Student: The target is peptidyl-tRNA hydrolase: MTRESNPDKLYIAVRADIAPGLQTAQACHAAFQFYHEHPELTREWIRTSNFIVIVNVENEEQLITLATDARLGEGLAVSMVNEPDLGDEYTAIAIEAGETASALCASFPLCLRNAFTY

The starting nanobody, numbered sequentially along its chain, is: EVQLVESGGGVVQPGGSLRLSCAASGFTIRLYLMYWYRQAAGIERELIASITGSGSTKYVDSVKGRFTISRDNSENTMYLQMNSLRAEDTGLYYCAAYGIPRGSPSGEGIGYWGQGTLVTVSS

Computed backbone of the complex, before any changes:
């Protein structure tokens, strides 16, 4: 089986304005929520790619903008995690894998980038 | 109260230009997809241009290269610059917004419409 050089990636966007441990937990919630809501899309992505990219957005406003552009603008499957302890703010999203998701997420940095800085 | 108010319509000769504005109140356009539609007499309302929150634009073929959609989030206003106007561009122009409001439990989208501004291109 030949692996593609640029497989379709499942993008998860997480807010950078929450603690790193919470960022990690919310990314997991987004992944589980996406599988729960879109099981057939997830199974096909696992079969053909299984690559995840986790990016940061600055705050809830950027997260909502990205979710809106993806779900409402491009018709992609998007799962959204909101947190009651933060006044029902959205904290993370997962976006259907494909070239459109990659294009929408291209400008965002990888999650926890600064955790590896010396 | 939520409102979208279009302005800038008028009468113009073929080849002329107009700039339409869509001012929003009661919500912040920053988080919303913004659209321009037009409706000519006897025809269903047609989407002609869209702009995302991130600034990405799309146009129907009949207006590409002649119309430019833009947004100014600090003024809470969207624009449509219409150049090289033709008689077939005559119609009522509507702005619309579609987005996910903060605090929405399901993440369902909500839409708003303006009342329209009339553009007449007459030879």
């Amino acid at each position: 089986m030949t692996r593609e050089s640029n497989p379709d990636k499942l993008y998860i966007a997480v807010r950078a304005d929450i603690a790193p441990g919470l960022q990690t937990a919310q990314a997991c919630h987004a992944a589980f929520q996406f599988y729960h809501e879109h099981p057939e899309l997830t199974r096909e992505w696992i079969r053909t790619s299984n690559f995840i990219v986790i990016v940061n957005v600055e705050n809830e406003e950027q997260l909502i903008t990205l979710a809106t552009d993806a779900r409402l603008g491009e018709g992609l499957a998007v799962s959204m995690v909101n947190e009651p302890d933060l006044g029902d703010e959205y904290t993370a999203i997962a976006i259907e894998a494909g070239e459109t998701a990659s294009a929408l997420c291209a400008s965002f940095p990888l999650c926890l980038r600064n955790a590896f800085t010396y | 109260e939520v409102q979208l108010v279009e302005s800038g319509g008028g009468v113009v000769q073929p080849g002329g230009s107009l700039r339409l504005s869509c001012a929003a109140s009661g919500f912040t356009i920053r988080l919303y997809l913004m659209y321009w539609y037009r409706q000519a007499a006897g025809i269903e309302r047609e989407l002609i241009a869209s702009i995302t929150g991130s600034g990405s634009t799309k146009y129907v073929d009949s207006v590409k290269g002649r119309f430019t959609i833009s947004r100014d989030n600090s003024e809470n206003t969207m624009y449509l610059q219409m150049n090289s106007l033709r008689a077939e561009d005559t119609g009522l122009y509507y702005c619309a917004a579609y987005g996910i409001p903060r605090g929405s439990p399901s993440g369902e989208g909500i839409g708003y419409w303006g009342q329209g501004t009339l553009v007449t291109v007459s030879s």

Tutor: The structures and binding effects we discuss may be plausible, but all are computed rather than measured.

Student: What happens with arginine in place of Ser54 in the binder's CDR2 and serine in place of Arg102 in CDR3?

Tutor: Predicted affinity falls sharply, so the starting design stays the running best. There, Ser54 hydrogen-bonds to target Asp69, while Arg102 forms a salt bridge with target Glu60 and rests against Ile64. The mutant cannot be placed reliably on the target; losing those contacts may matter, but neither replacement can be singled out.

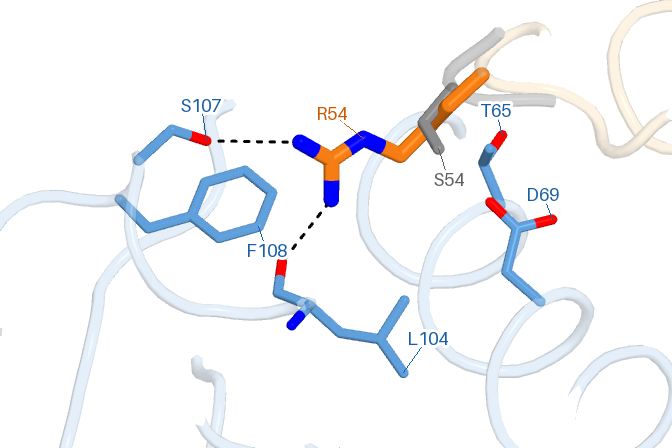
Arginine in place of Ser54 near target Thr65 and Asp69, with the old side chain gray, the new one orange and target residues blue. The close-ups each come from a single predicted structure, whose polar contacts are dashed; the text counts only contacts that most of the models share.

Student: And glutamine in place of Leu33, in CDR1?

Tutor: Predicted binding is weaker, and leucine stays. It lies against Thr68, Asp69 and Leu72 on a target helix. A polar amide may suit that spot less well, though the mutant's modelled position is too uncertain to tell.

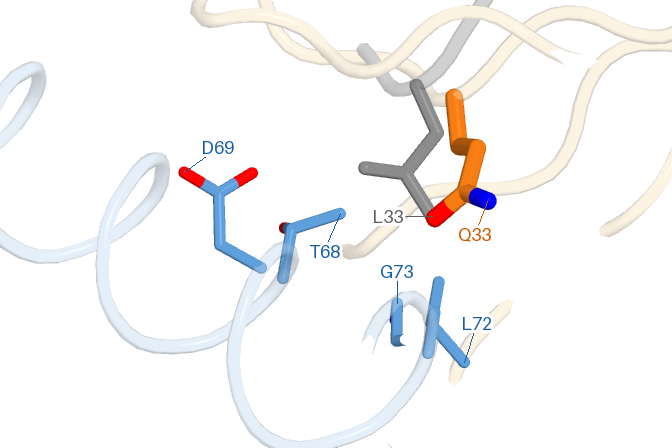
Glutamine in place of Leu33, with target Thr68, Asp69 and Leu72.

Student: What about isoleucine in place of Gly53, in CDR2?

Tutor: Predicted affinity rises, making this the running best. Isoleucine keeps glycine's backbone hydrogen bond to target Asp69 and adds a branched hydrocarbon against Thr65 and Thr68, probably filling unused space. Elsewhere, binder Pro101 gains a backbone hydrogen bond to target Tyr90, while Leu33 loses contact with target Asp69, and Arg102 with target Ile64.

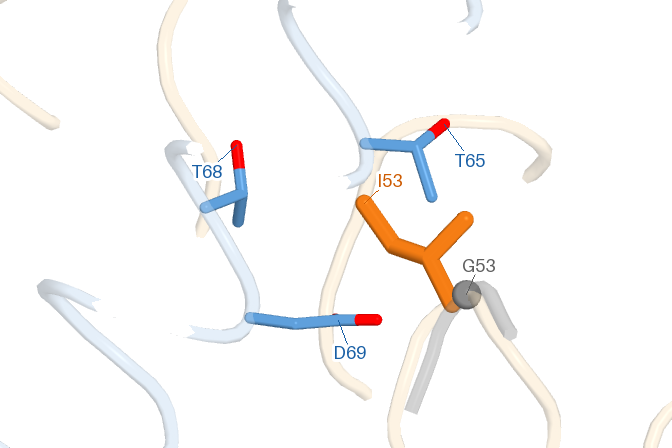
Isoleucine in place of Gly53, with target Thr65, Thr68 and Asp69.

Student: How about tryptophan in place of Leu31 and serine in place of Leu33 in CDR1, with leucine in place of Gly107 in CDR3?

Tutor: Together they are expected to hurt badly, and none is kept. In the running best, Leu31 touches target Glu61 and Ile64, Leu33 touches Thr68 and Leu72, and Gly107's backbone hydrogen-bonds to Arg71. The larger residues might crowd the helix, but there is no dependable structure to show it.

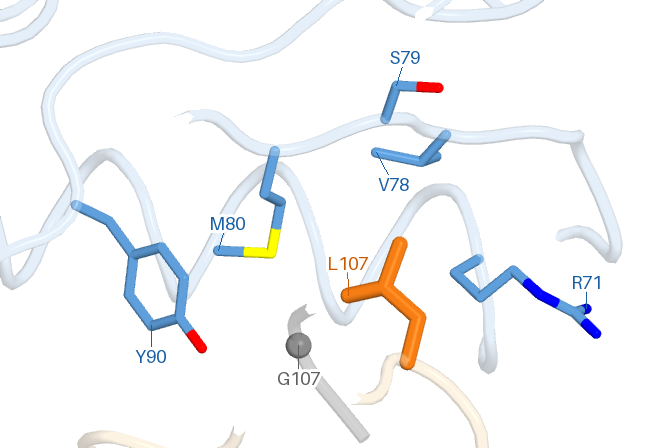
Leucine in place of Gly107, with target Arg71, Met80 and Tyr90.

Student: What of arginine in place of Thr52 in CDR2, plus glutamine in place of Pro105 in CDR3?

Tutor: Predicted affinity falls, so both are dropped. Thr52 only grazes target Asp69, as Pro105 does Asn82. The arginine hydrogen-bonds to target Gly73's backbone and forms a salt bridge with Glu74, and the glutamine hydrogen-bonds to Asp88. Binder Ser54, however, loses its bond to Asp69. New polar contacts may not repay that loss and the cost of shedding water.

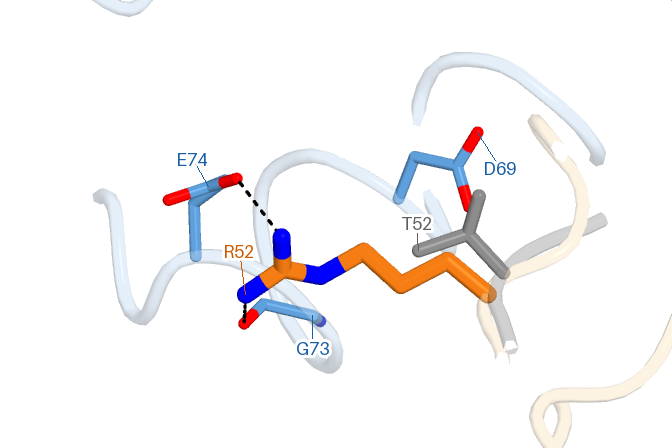
Arginine in place of Thr52, with target Asp69, Gly73 and Glu74.

Student: And methionine in place of Gly103 with valine in place of Ser104, both in CDR3?

Tutor: Predicted binding is far weaker, and the running best stands. Gly103 brushes target Asp88 and Tyr90, and Ser104 makes a backbone hydrogen bond to Tyr90. Small residues may let the loop bend as needed, but the mutant's placement is unresolved.

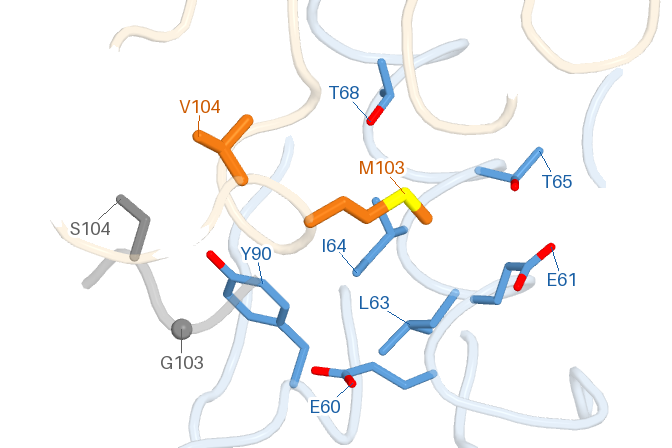
Methionine in place of Gly103 and valine in place of Ser104, laid onto the earlier design's pose, with target Glu60, Ile64 and Tyr90.

Student: What about lysine in place of Arg30 and glycine in place of Leu33 in CDR1, with arginine in place of Gly99 in CDR3?

Tutor: This combination is expected to help and becomes the running best. Position 30 gives up its salt bridge to target Glu61, and position 33 its packing against Thr68 and Leu72. But where Gly99 only skims those last two, Arg99 lies along target Ile64 and hydrogen-bonds to Thr65 and Glu61's backbone. Binder Thr52, Ile53 and Ile100 also gain contacts with target Gly73, Asp69 and Thr68, respectively. Removing leucine may make room for arginine, though the credit belongs to the set.

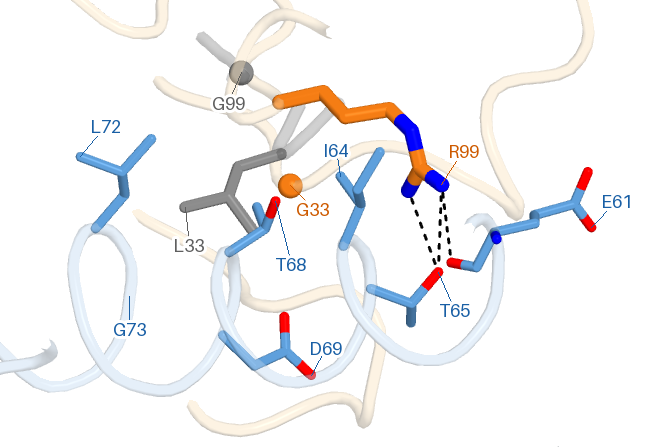
Arginine in place of Gly99 and glycine in place of Leu33, with target Glu61, Ile64, Thr65, Thr68 and Leu72.

Student: Suppose we have lysine in place of Ser54 and tyrosine in place of Ser56 in CDR2, with threonine in place of Arg99?

Tutor: Predicted affinity falls steeply, so nothing carries forward. Lys54 reaches target Thr65 and keeps the backbone bond to Asp69, but lacks serine's side-chain bond. Tyr56 loses the hydrogen bond to target Glu74, and the short Thr99 hardly reaches Ile64 and Thr68. Binder Tyr35 gains contact with target Leu72, while Thr52 leaves Gly73. The lost hydrogen bonds are a plausible cause.

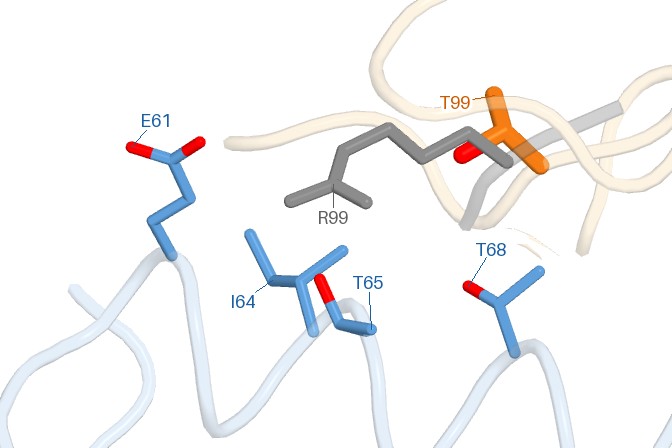
Threonine in place of Arg99, with target Glu61, Ile64, Thr65 and Thr68.

Student: And glycine in place of Ser54, with arginine in place of Tyr98 in CDR3?

Tutor: Predicted binding is stronger, and both join the running best. Gly54 retains only the backbone bond to target Asp69, and Arg98 leans on target Leu72 as tyrosine does. These contacts don't explain the gain, though added positive charge might suit this acidic surface.

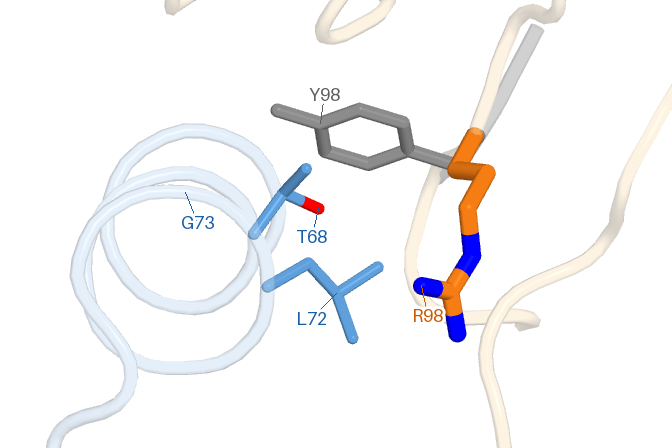
Arginine in place of Tyr98, with target Thr68, Leu72 and Gly73.

Student: What does serine in place of Ile100 do, in CDR3?

Tutor: It is expected to hurt greatly, so isoleucine stays. Ile100 nestles among target Ala67, Thr68, Arg71, Leu72 and Met80, with a backbone hydrogen bond to Thr68. No trustworthy arrangement emerges for the mutant, but a small polar serine presumably cannot fill that largely nonpolar site.

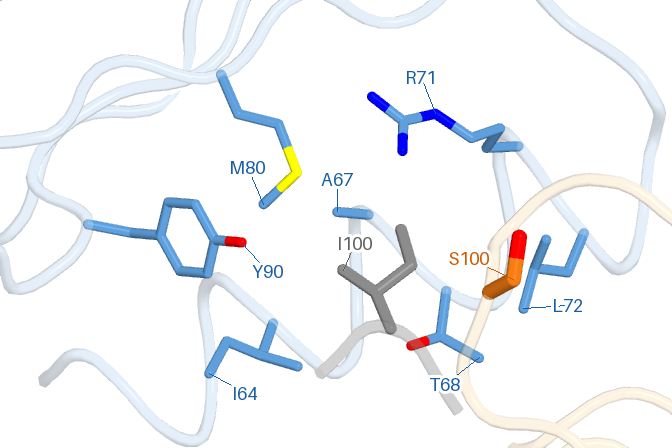
Serine in place of Ile100, laid onto the earlier design's pose, with target Ala67, Leu72 and Met80.

Student: How about serine in place of Thr52 and glutamate in place of Ser56, in CDR2?

Tutor: Predicted affinity falls, and neither is kept. Thr52 sits against target Asp69 and Gly73, whereas serine just brushes Asp69. Glu56 trades a hydrogen bond to target Glu74 for a negative charge beside it, which probably repels. Binder Arg98 also loses contact with target Leu72, and Arg99 its bond to Thr65.

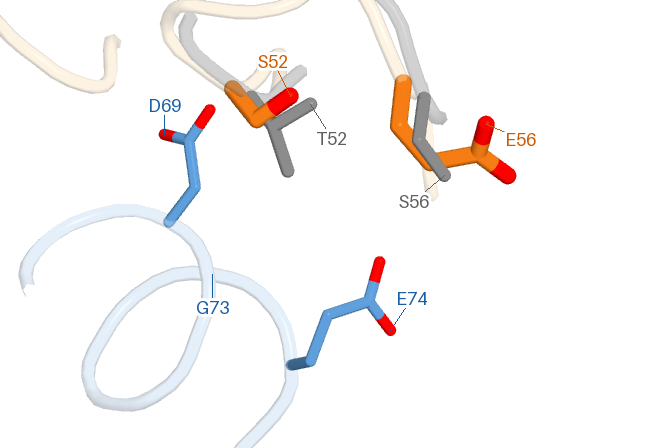
Serine in place of Thr52 and glutamate in place of Ser56, with target Asp69, Gly73 and Glu74.

Student: And arginine in place of Pro105, in CDR3?

Tutor: Predicted binding is about the same, so proline remains. It now contacts target Asn82 and Tyr90, with a backbone hydrogen bond to Arg71. Arginine keeps only Asn82 but adds a salt bridge to Asp88, and binder Arg102 gains one to Glu61. Meanwhile, binder Arg99 lets go of target Ile64 and Thr65. Gains and losses seem to cancel.

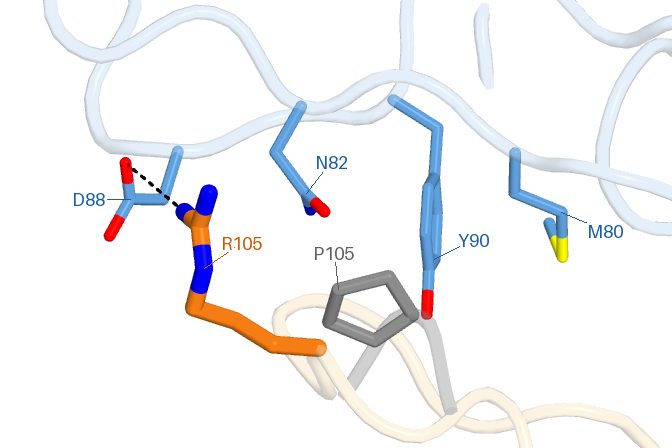
Arginine in place of Pro105, with target Asn82, Asp88 and Tyr90.

Student: What about serine in place of Arg102 by itself?

Tutor: That is expected to hurt, and arginine is retained. Its salt bridge to target Glu60 and packing against Glu60 and Ile64 shrink to a hydrogen bond with Glu60. Binder Arg99 and Pro101 also lose their bonds to target Thr65 and Tyr90. Both charge and reach appear useful here.

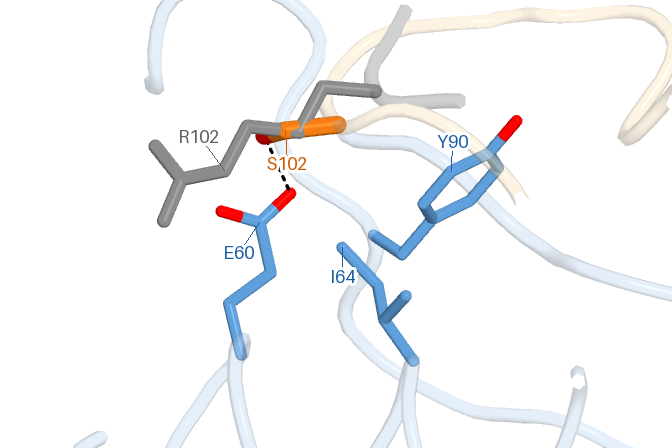
Serine in place of Arg102, with target Glu60, Ile64 and Tyr90.

Student: And valine in place of Ile100 together with alanine in place of Arg102?

Tutor: Predicted binding is much weaker, leaving the running best unchanged. Valine offers less bulk to the site around target Leu72 and Met80, and alanine cannot form the salt bridge to Glu60. The mutant's position is uncertain, and valine's own share is unknown.

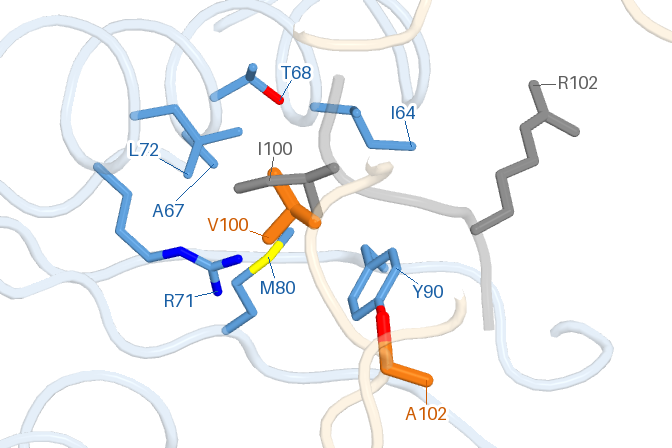
Valine in place of Ile100 and alanine in place of Arg102, with target Ile64, Ala67, Leu72 and Met80.

Student: What of alanine in place of Gly33 in CDR1, with lysine in place of Ser104 and histidine in place of Pro105 in CDR3?

Tutor: Predicted affinity falls, so these are set aside. Either residue at 33 only skims target Thr68. Lys104 exchanges the backbone bond to target Tyr90 for contact with Asn82, and His105 holds none of proline's contacts. Another backbone bond to Tyr90 shifts from binder Pro101 to Gly103. The loop probably fits less snugly.

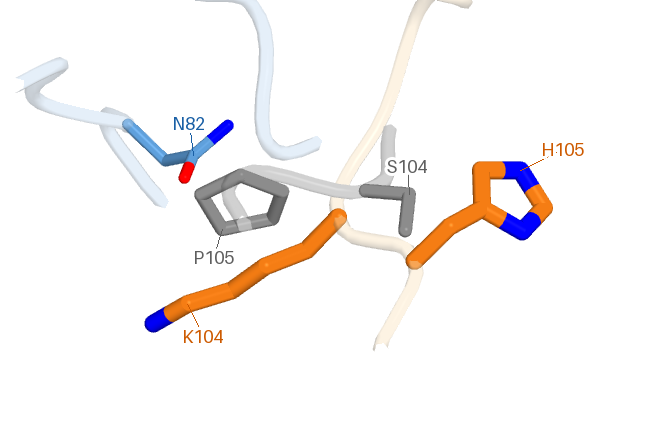
Histidine in place of Pro105 and lysine in place of Ser104 near target Asn82, with the old binder laid onto the new pose.

Student: Which design is best overall?

Tutor: The one carrying Lys30, Gly33, Ile53, Gly54, Arg98 and Arg99. Its interface is confidently modelled, and its predicted binding is far stronger than the starting design's: EVQLVESGGGVVQPGGSLRLSCAASGFTIKLYGMYWYRQAAGIERELIASITIGGSTKYVDSVKGRFTISRDNSENTMYLQMNSLRAEDTGLYYCAARRIPRGSPSGEGIGYWGQGTLVTVSS

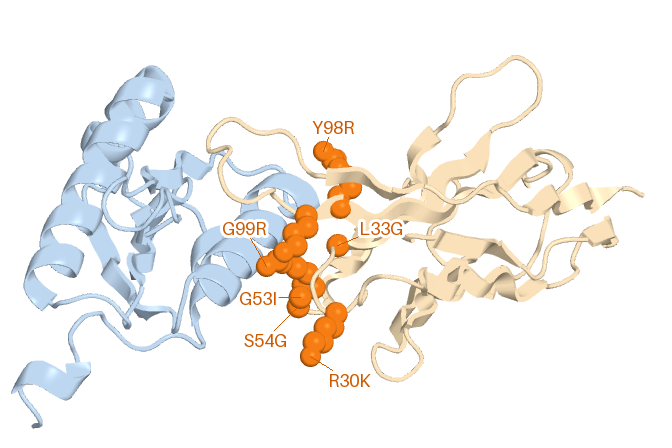
The whole final complex, with the target pale blue, the binder pale orange and side chains that differ from the start as orange spheres.

Student: So what does this target want from a binder?

Tutor: The predictions favor close packing along its acidic helical face, from Glu60 to Glu74. On the binder, that means hydrophobic isoleucines at 100, by target Ala67, Leu72 and Met80, and at 53, by Thr65 and Thr68. They favor long, positive arginine at 102 for target Glu60, and arginines at 98 and 99, though those two are supported only in combinations. In CDR2, they favor a small residue at 54 by target Asp69, with Ser56 and Lys58 meeting Glu74. CDR3's backbone bonds to target Arg71 and Tyr90 look worth preserving.

They argue against shrinking binder positions 100 or 102 and, less directly, against long side chains at 54, negative charge at 56, or bulk at 103, 104 and 107. An extra salt bridge is not expected to help when it costs existing contacts.